# Mutating a helical minibinder against a dual specificity protein phosphatase

The target, a vertebrate dual specificity protein phosphatase or one domain of it: TSGSQFEISVQALNELLANDNGLYSLPSCNYNEVFHGIYVGNAVIAQDIRKLQSLGITHIINAAEGSSLMHVNTSPDFYNGTGIVYYGIKANDTASFDLSSYFEDSSEFIDKALSQKDGRVFVHCLQGYSRSATLVIAHLMLRHKMDVKSAVCIVRQKREIGPNDGFLKQLCELNEKLALQGVIVTGT

The starting 68-residue minibinder: MSSNNRKKIAVLAKIIYEVGKELGKTEELYEKLEDYLEELLEADDEDFAELFEEIIEIIEEFIKENLQ

In silico complex, binder last:
Amino acid sequence: TSGSQFEISVQALNELLANDNGLYSLPSCNYNEVFHGIYVGNAVIAQDIRKLQSLGITHIINAAEGSSLMHVNTSPDFYNGTGIVYYGIKANDTASFDLSSYFEDSSEFIDKALSQKDGRVFVHCLQGYSRSATLVIAHLMLRHKMDVKSAVCIVRQKREIGPNDGFLKQLCELNEKLALQGVIVTGT
Amino acid sequence: MSSNNRKKIAVLAKIIYEVGKELGKTEELYEKLEDYLEELLEADDEDFAELFEEIIEIIEEFIKENLQ
């Protein structure tokens, strides 16, 4: 075949993300709990402090920090007085953006949030579709020893997502790294 | 067209619809973007990225012009 192992793996992940017609659905909800205590959502919920508090959100990751149309212009100051702990990432939703450089730090932030009593983390970008979904998938791989297909399936079962192909490639690279380190267990 | 560009087109279509609806100017916005959108759908990957950014800039300017 003409495909490399990364190219074939990205194609396999896209097949898990596509609906039965081969099309990619946008999320139907502004937010979803995709794993215990981990929420993925869009800018509408990220800027709705009352809703975040009603959901018990204690920590937030803005995976699209910035002022452009494709970003969400929030900051620690936006959440002043709420008790919500903020972590911002100035990520672009492009295949060339190295989101993997944030995988460890974002996963540590999520893990710290969930280690607190009643801690809940909201991970968002503009649409809750690519940047934020990628970070949560990476977290499941790093902390729950899931391979990339399993992590993608778990999140996709709860929310329509579609990380860009560069992000999917970065997740495949993480998968290979974790497999070589013995962190990910091949199925039995 | 690549799966990545298909995903971006879906997001862009939603943005265009929401901006047009919120401003009450859906037809005006589409007419302003029509030629760019036709070019985007035919673009190779490199031209796609440039055209996508151009379209985003046009939408941002359209919003500024219609928020006074």
């Amino acid at each position: 075949t003409s495909g490399s192992q990364f190219e074939i793996s990205v194609q396999a992940l896209n097949e898990l993300l596509a609906n039965d017609n081969g099309l990619y659905s946008l999320p139907s909800c502004n937010y979803n709990e995709v794993f215990h205590g981990i929420y993925v959502g869009n800018a509408v919920i990220a800027q709705d402090i009352r809703k975040l508090q009603s959901l018990g959100i204690t920590h937030i990751i803005n995976a699209a920090e910035g002022s452009s149309l494709m970003h969400v212009n929030t900051s620690p100051d936006f959440y002043n007085g709420t008790g919500i702990v903020y972590y911002g990432i100035k990520a672009n939703d492009t295949a060339s953006f190295d989101l993997s450089s944030y995988f460890e730090d974002s996963s540590e932030f999520i893990d710290k949030a969930l280690s607190q009593k009643d801690g809940r983390v909201f991970v968002h970008c503009l649409q809750g579709y690519s940047r934020s979904a990628t970070l949560v998938i990476a977290h499941l791989m790093l902390r729950h020893k899931m391979d990339v297909k399993s992590a993608v399936c778990i999140v996709r079962q709860k929310r329509e997502i579609g990380p860009n192909d560069g992000f999917l490639k970065q997740l495949c690279e993480l998968n290979e790294k974790l497999a070589l380190q013995g962190v990910i267990v091949t199925g039995t | 067209m690549s799966s990545n560009n298909r995903k971006k087109i879906a997001v862009l279509a939603k943005i265009i619809y929401e901006v047009g609806k919120e401003l009450g100017k859906t037809e005006e916005l589409y007419e302003k973007l029509e030629d760019y959108l036709e070019e985007l759908l035919e673009a190779d990957d490199e031209d796609f990225a440039e055209l996508f950014e151009e379209i985003i800039e046009i939408i941002e300017e359209f919003i500024k012009e219609n928020l006074q």

The site lay mostly on target loops. The binder's first helix ran from a polar patch around target Asn14 and Asp165, past Tyr24 and Leu26, toward Leu126, Gln127 and Tyr129. Its third helix rested on target Leu69 and Met70.

All structures and binding effects here were computed, and none was measured. Each variant carried one mutation and was compared with the current lead, initially the starting design.

## Lys7Leu

Binder Lys7, in helix 1, formed a salt bridge with target Asp165, hydrogen-bonded to Asn14 and the Pro163 backbone, and lay against Tyr24 and Gly162. Of the two, the current lead and the Lys7Leu variant, the better predicted binder was the lead. The variant could not be placed reliably, probably because leucine has no amino group to satisfy those polar partners.

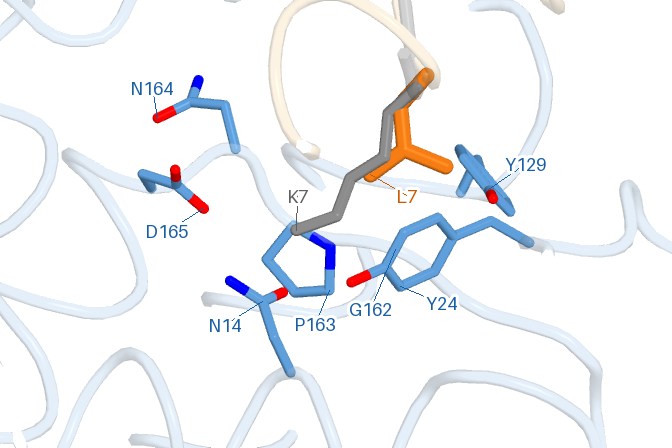
Lys7Leu laid onto the lead's pose near target Asn14, Pro163 and Asp165, with the old side chain gray, the new one orange and target residues blue. Dashes in these pictures mark polar contacts in a single prediction; the description keeps to bonds found in a majority of the models.

## Lys14Arg

Further along helix 1, binder Lys14 touched target Leu26 and Gln127, hydrogen-bonding to the latter. It seemed from the prediction that Lys14Arg left affinity higher, and it became the current lead. Arginine kept the Leu26 contact but bonded to the backbone of target Pro27 instead. Its longer reach plausibly suited that carbonyl.

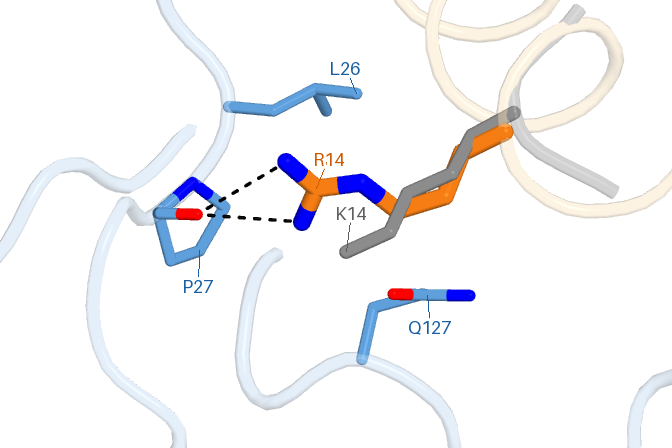
Lys14Arg with target Leu26, Pro27 and Gln127.

## Ala10Tyr

Binder Ala10, also in helix 1, rested its methyl group on target Leu26. For Ala10Tyr, the computation gave much weaker binding. No dependable pose emerged, and I suspect the rigid ring was too large for the space.

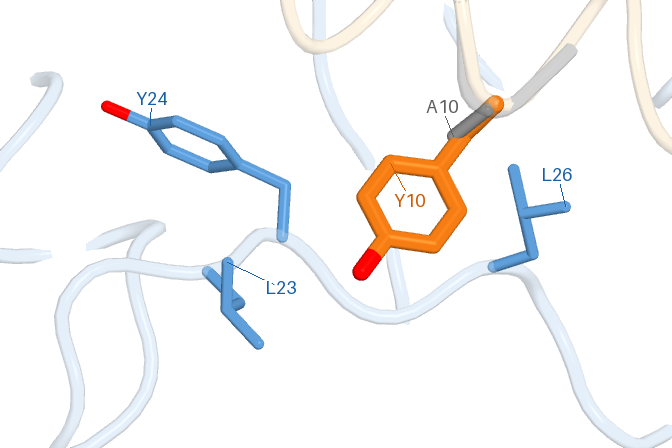
Ala10Tyr laid onto the lead's pose beside target Leu23, Tyr24 and Leu26.

## Val11Thr

Next door, binder Val11 sat against target Tyr129. Against the current lead, the Val11Thr variant lost heavily on predicted affinity. Its placement was uncertain. Threonine is nearly valine's shape, so the likely cost was a hydroxyl where a nonpolar group fitted better.

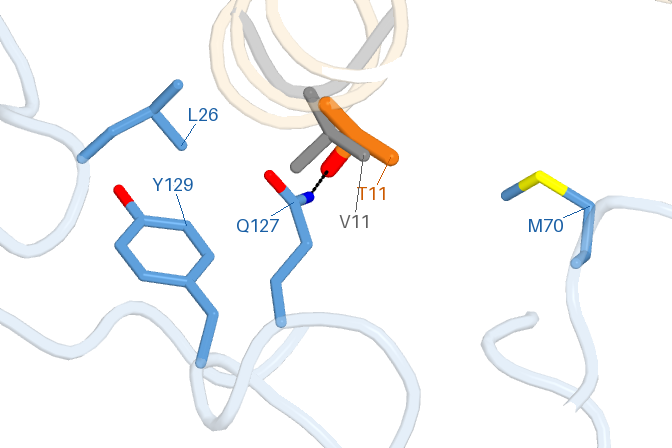
Val11Thr among target Leu26, Met70, Gln127 and Tyr129.

## Ala10Leu

Binder Ala10 still touched only target Leu26. Between the current lead and the Ala10Leu variant, the prediction favored the variant, which took over as lead. Leucine reached both Leu26 and Tyr24 of the target, presumably burying more hydrophobic surface while fitting where tyrosine had not.

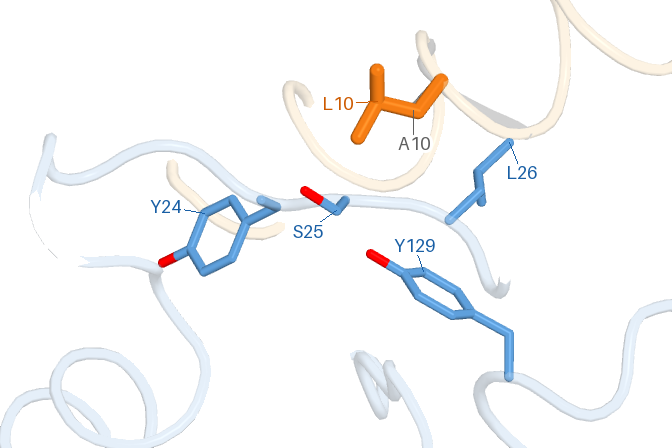
Ala10Leu with target Tyr24, Ser25, Leu26 and Tyr129.

## Ile56Met

In helix 3, binder Ile56 lay across target Leu69 and Met70. Ile56Met appeared to lower the computed affinity, so Ile56 stayed. Methionine kept both partners. Elsewhere, binder Val11 gained contact with target Met70 and a backbone bond to Gln127, binder Asn4 gained a backbone bond to target Asp165, and binder Lys8 lost its bond to target Asp93. These mixed changes did not clearly explain the result.

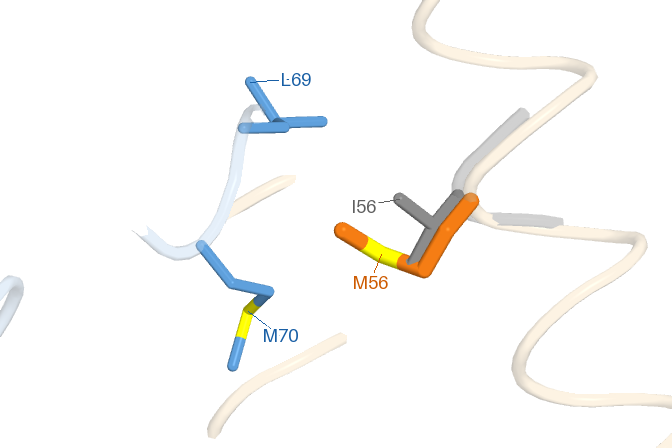
Ile56Met against target Leu69 and Met70.

## Ser3Thr

At the start of helix 1, binder Ser3 hydrogen-bonded to target Asn14 and Asp165 and touched Tyr24. Binding computed for Ser3Thr was far weaker, with no trustworthy pose. The hydroxyl survived the mutation, so the added methyl may have crowded the site or turned that hydroxyl away from its partners.

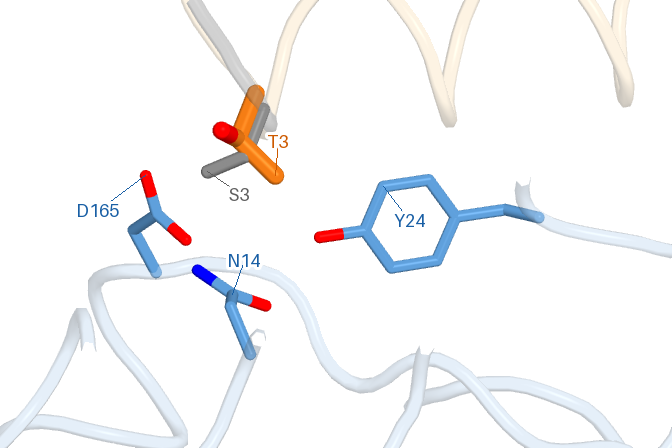
Ser3Thr with target Asn14, Tyr24 and Asp165.

## Asn4Ala

Binder Asn4, in the same turn, leaned on target Asp165 and hydrogen-bonded to its backbone. Set against the current lead, Asn4Ala lost on predicted affinity. Alanine still touched Asp165 but lacked the hydrogen bond, the likeliest cause. Binder Val11 also left target Tyr129, while binder Arg14 gained a bond to target Gln127.

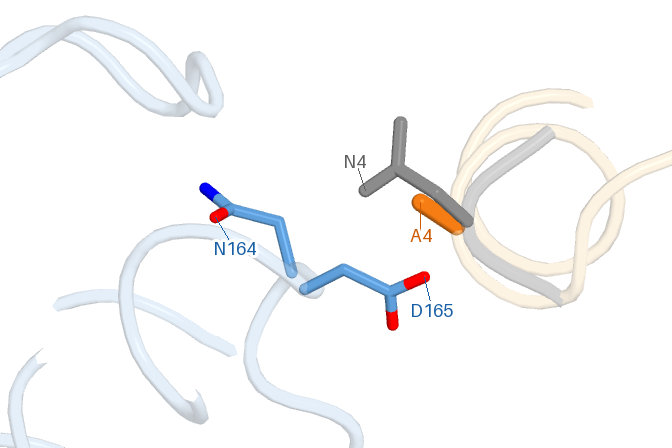
Asn4Ala beside target Asn164 and Asp165.

## Glu60Arg

Binder Glu60, in helix 3, lay against target Leu69 and hydrogen-bonded to its backbone. Of the current lead and the Glu60Arg variant, the lead was by far the better predicted binder. The variant had no well-defined pose. The carboxylate probably accepted a bond from a backbone NH, which arginine, a donor, could not do.

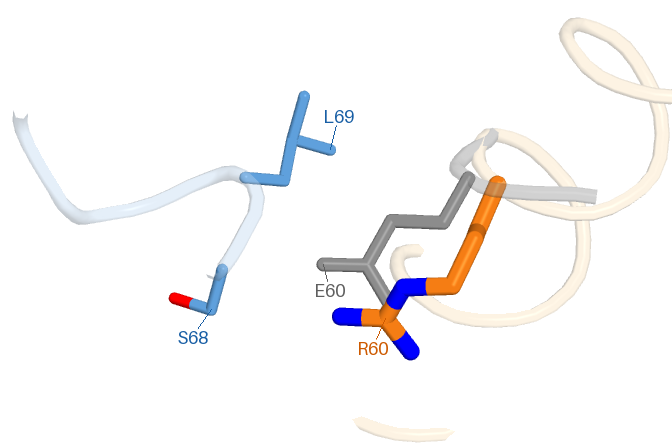
Glu60Arg beside target Ser68 and Leu69.

## Val11Phe

Binder Val11 remained against target Tyr129. It seemed that Val11Phe left the modelled affinity much lower. The complex could not be modelled with confidence, and the ring was probably too bulky. Together with the threonine result, this suggested a position sensitive to both size and polarity.

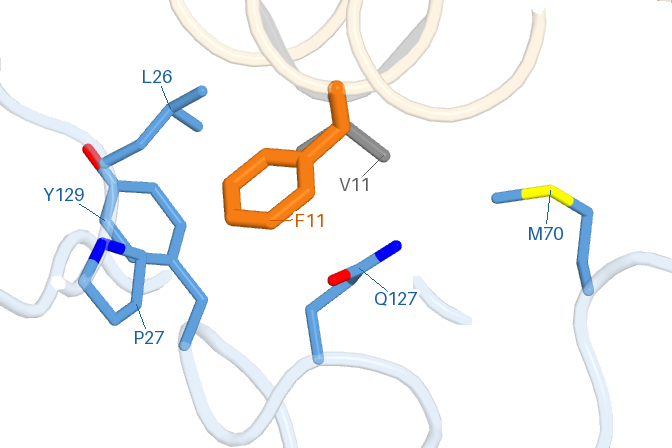
Val11Phe among target Leu26, Pro27, Met70, Gln127 and Tyr129.

## Lys7His

In the current lead, binder Lys7 kept its bonds to target Asn14, Pro163 and Asp165 and touched Tyr24, Tyr129 and Gly162. The computation for Lys7His gave far weaker binding and no reliable placement. Histidine is shorter than lysine and mostly uncharged, so, like leucine, it probably could not deliver a positive charge to Asp165.

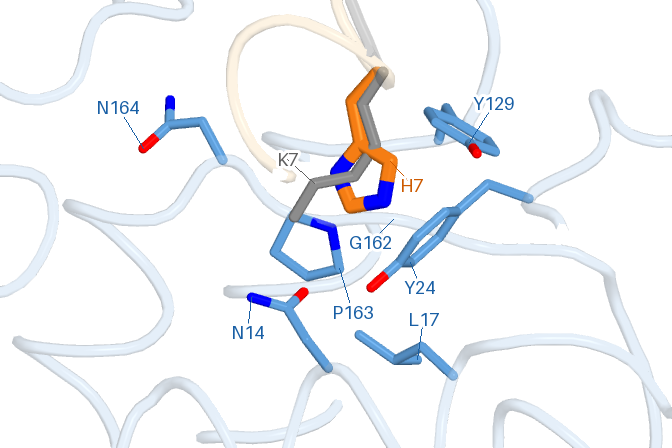
Lys7His among target Asn14, Tyr24, Tyr129 and Gly162 to Asn164.

## Glu60Leu

Binder Glu60 offered target Leu69 both side-chain contact and a bond to its backbone. Against the current lead, Glu60Leu lost by a wide margin on predicted affinity. Its binding mode was unresolved. Leucine might pair with a leucine, but that apparently could not replace the hydrogen bond.

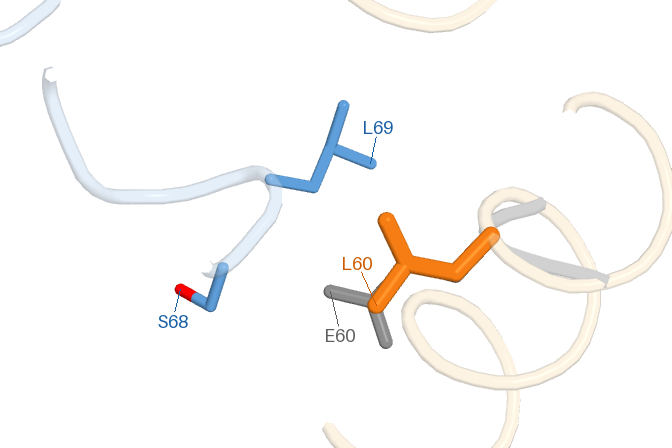
Glu60Leu laid onto the lead's pose beside target Ser68 and Leu69.

## Leu10Phe

Binder Leu10 spanned target Tyr24 and Leu26. Of the two, the current lead and the Leu10Phe variant, the lead was predicted to bind much better. As with tyrosine here, no credible pose was found, which pointed to the ring itself as the obstacle, more than tyrosine's hydroxyl.

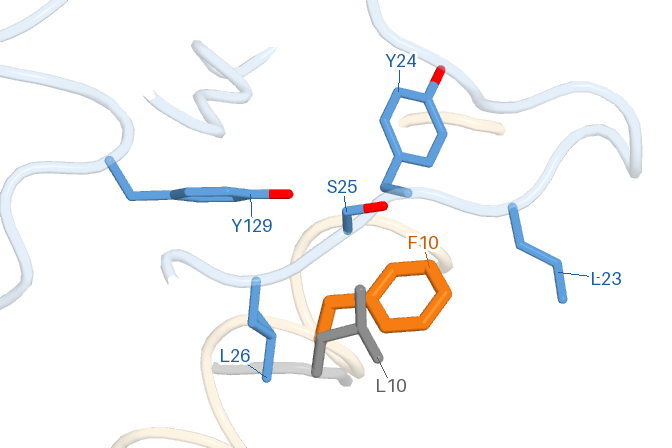
Leu10Phe with target Leu23 to Leu26 and Tyr129.

## Glu60Tyr

Binder Glu60 was still bonded to the backbone of target Leu69. Glu60Tyr appeared to leave predicted affinity far lower, and its pose was doubtful. A hydroxyl on a bulky ring was presumably a poor substitute for the carboxylate, which arginine and leucine had also lacked.

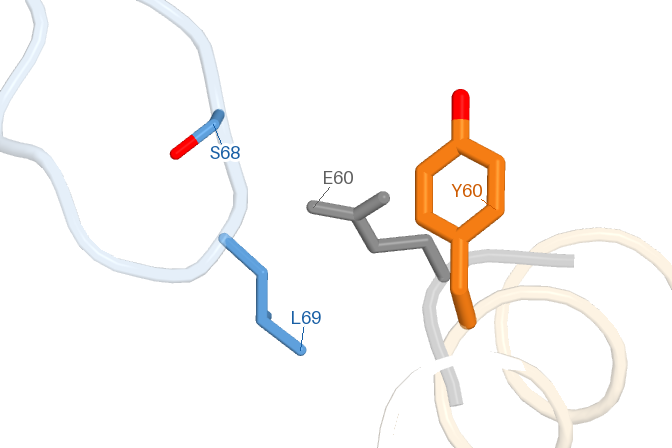
Glu60Tyr beside target Ser68 and Leu69.

## Ile15Tyr

Binder Ile15, in helix 1, nestled among target Leu69, Met70 and Leu126. Computed binding for Ile15Tyr was much weaker. The variant found no convincing position, perhaps because this hydrophobic cluster had neither room for the ring nor a partner for its hydroxyl.

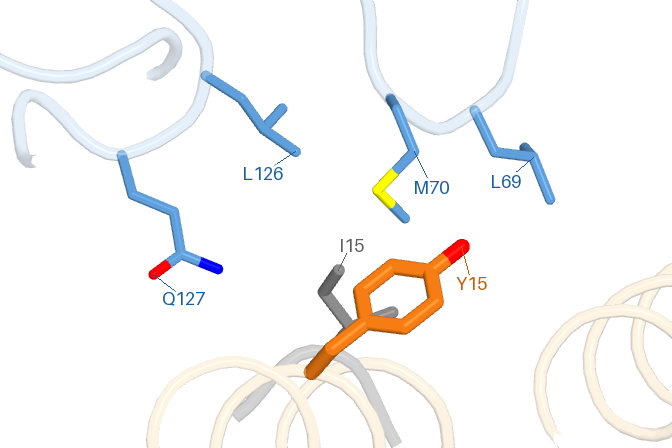
Ile15Tyr among target Leu69, Met70, Leu126 and Gln127.

## Ser3Lys

Binder Ser3 sat by target Tyr24, bonded to Asn14 and Asp165. Against the current lead, Ser3Lys lost heavily on predicted affinity and could not be positioned with any certainty. Despite the acidic neighbor, a positive charge did not help. With the threonine result, this suggested little room for anything larger than serine.

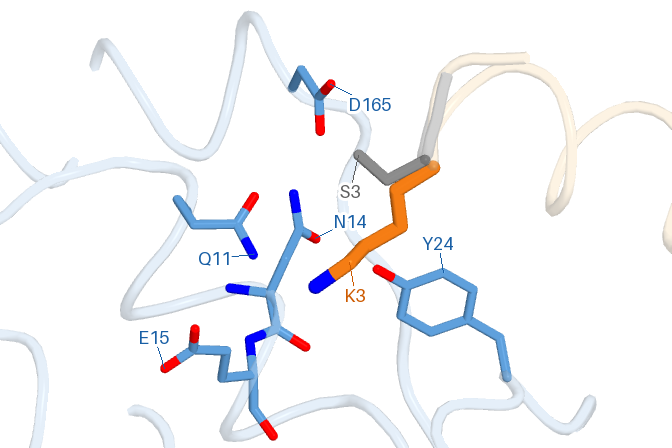
Ser3Lys laid onto the lead's pose near target Asn14, Glu15, Tyr24 and Asp165.

## Val11Thr with Leu10 in place

Binder Val11, touching target Tyr129, was changed to threonine again, now beside binder Leu10. Of the current lead and this variant, the lead was much the better predicted binder. This time a pose was obtained. Threonine hydrogen-bonded to target Gln127 but left Tyr129, and binder Arg6 lost contact with target Tyr24. The new bond apparently did not repay the lost packing.

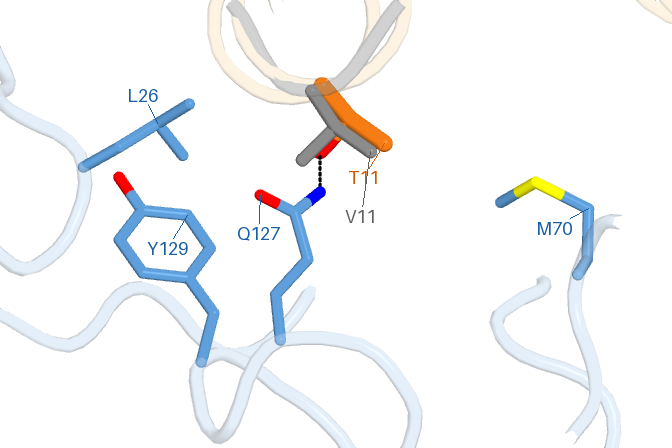
Val11Thr on the Leu10 background, with target Leu26, Met70, Gln127 and Tyr129.

## Lys8Gln

Binder Lys8, in helix 1, hydrogen-bonded to the backbone of target Asp93. It seemed from the prediction that Lys8Gln left affinity far higher, and it became the current lead. Glutamine bonded to the Asp93 side chain instead.

Binder Asn4 and Val11 gained backbone bonds to target Asp165 and Gln127, respectively. Binder Ser3 exchanged its bonds to target Asn14 and Asp165 for one to Tyr24, and binder Lys7 lost contact with target Tyr129. The shorter, neutral side chain may have let the helix settle better, though the same backbone bonds had appeared with Ile56Met and cannot alone explain the gain.

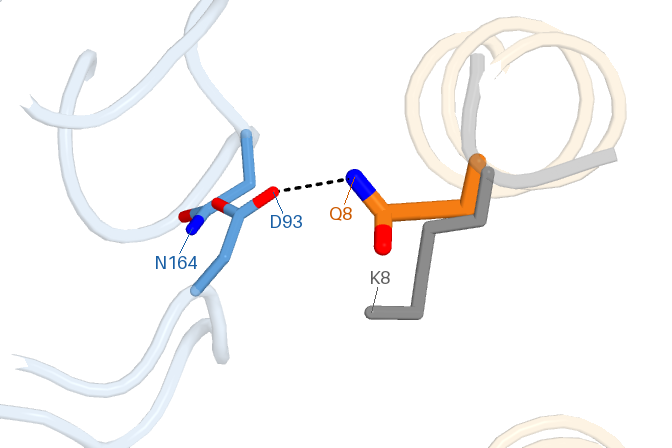
Lys8Gln with target Asp93 and Asn164.

## The final design

The best design overall carried Lys14Arg, Ala10Leu and Lys8Gln. It had a confidently modelled interface and was predicted to bind far better than the starting design.

Its sequence: MSSNNRKQILVLARIIYEVGKELGKTEELYEKLEDYLEELLEADDEDFAELFEEIIEIIEEFIKENLQ

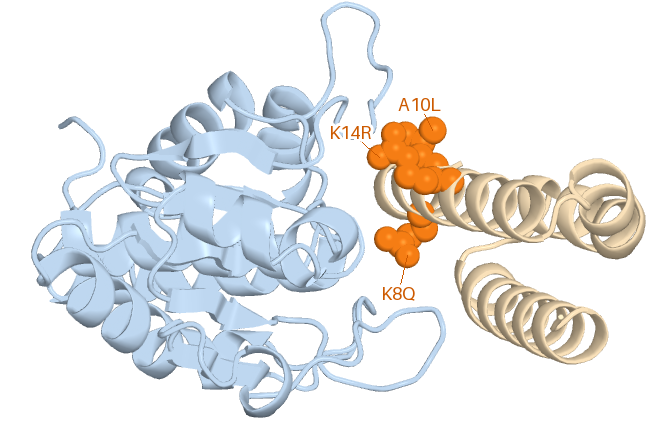
The final complex, with the target pale blue, the binder pale orange and the side chains that differ from the start as orange spheres.

## What this target wants from a binder

At the polar end of the site, the predictions favored a small serine at binder position 3, with Asn4 bonding to the backbone of target Asp165 and Lys7 supplying the salt bridge. They preferred glutamine to lysine at binder position 8, facing target Asp93, and arginine to lysine at binder position 14, reaching the target Pro27 backbone.

Across the hydrophobic surface they favored aliphatic side chains of matching size: binder Leu10 on target Tyr24 and Leu26, binder Val11 on target Tyr129, and binder Ile15 and Ile56 on target Leu69 and Met70. Binder Phe52 and Ile59 also touched that last patch but were never varied. At its edge, binder Glu60, bonded to the target Leu69 backbone, outperformed every replacement tried.

The predictions argued against aromatic rings at binder positions 10, 11, 15 and 60, a hydroxyl at 11, methionine at 56, extra bulk at 3, and giving up the polar groups at 4, 7 and 60.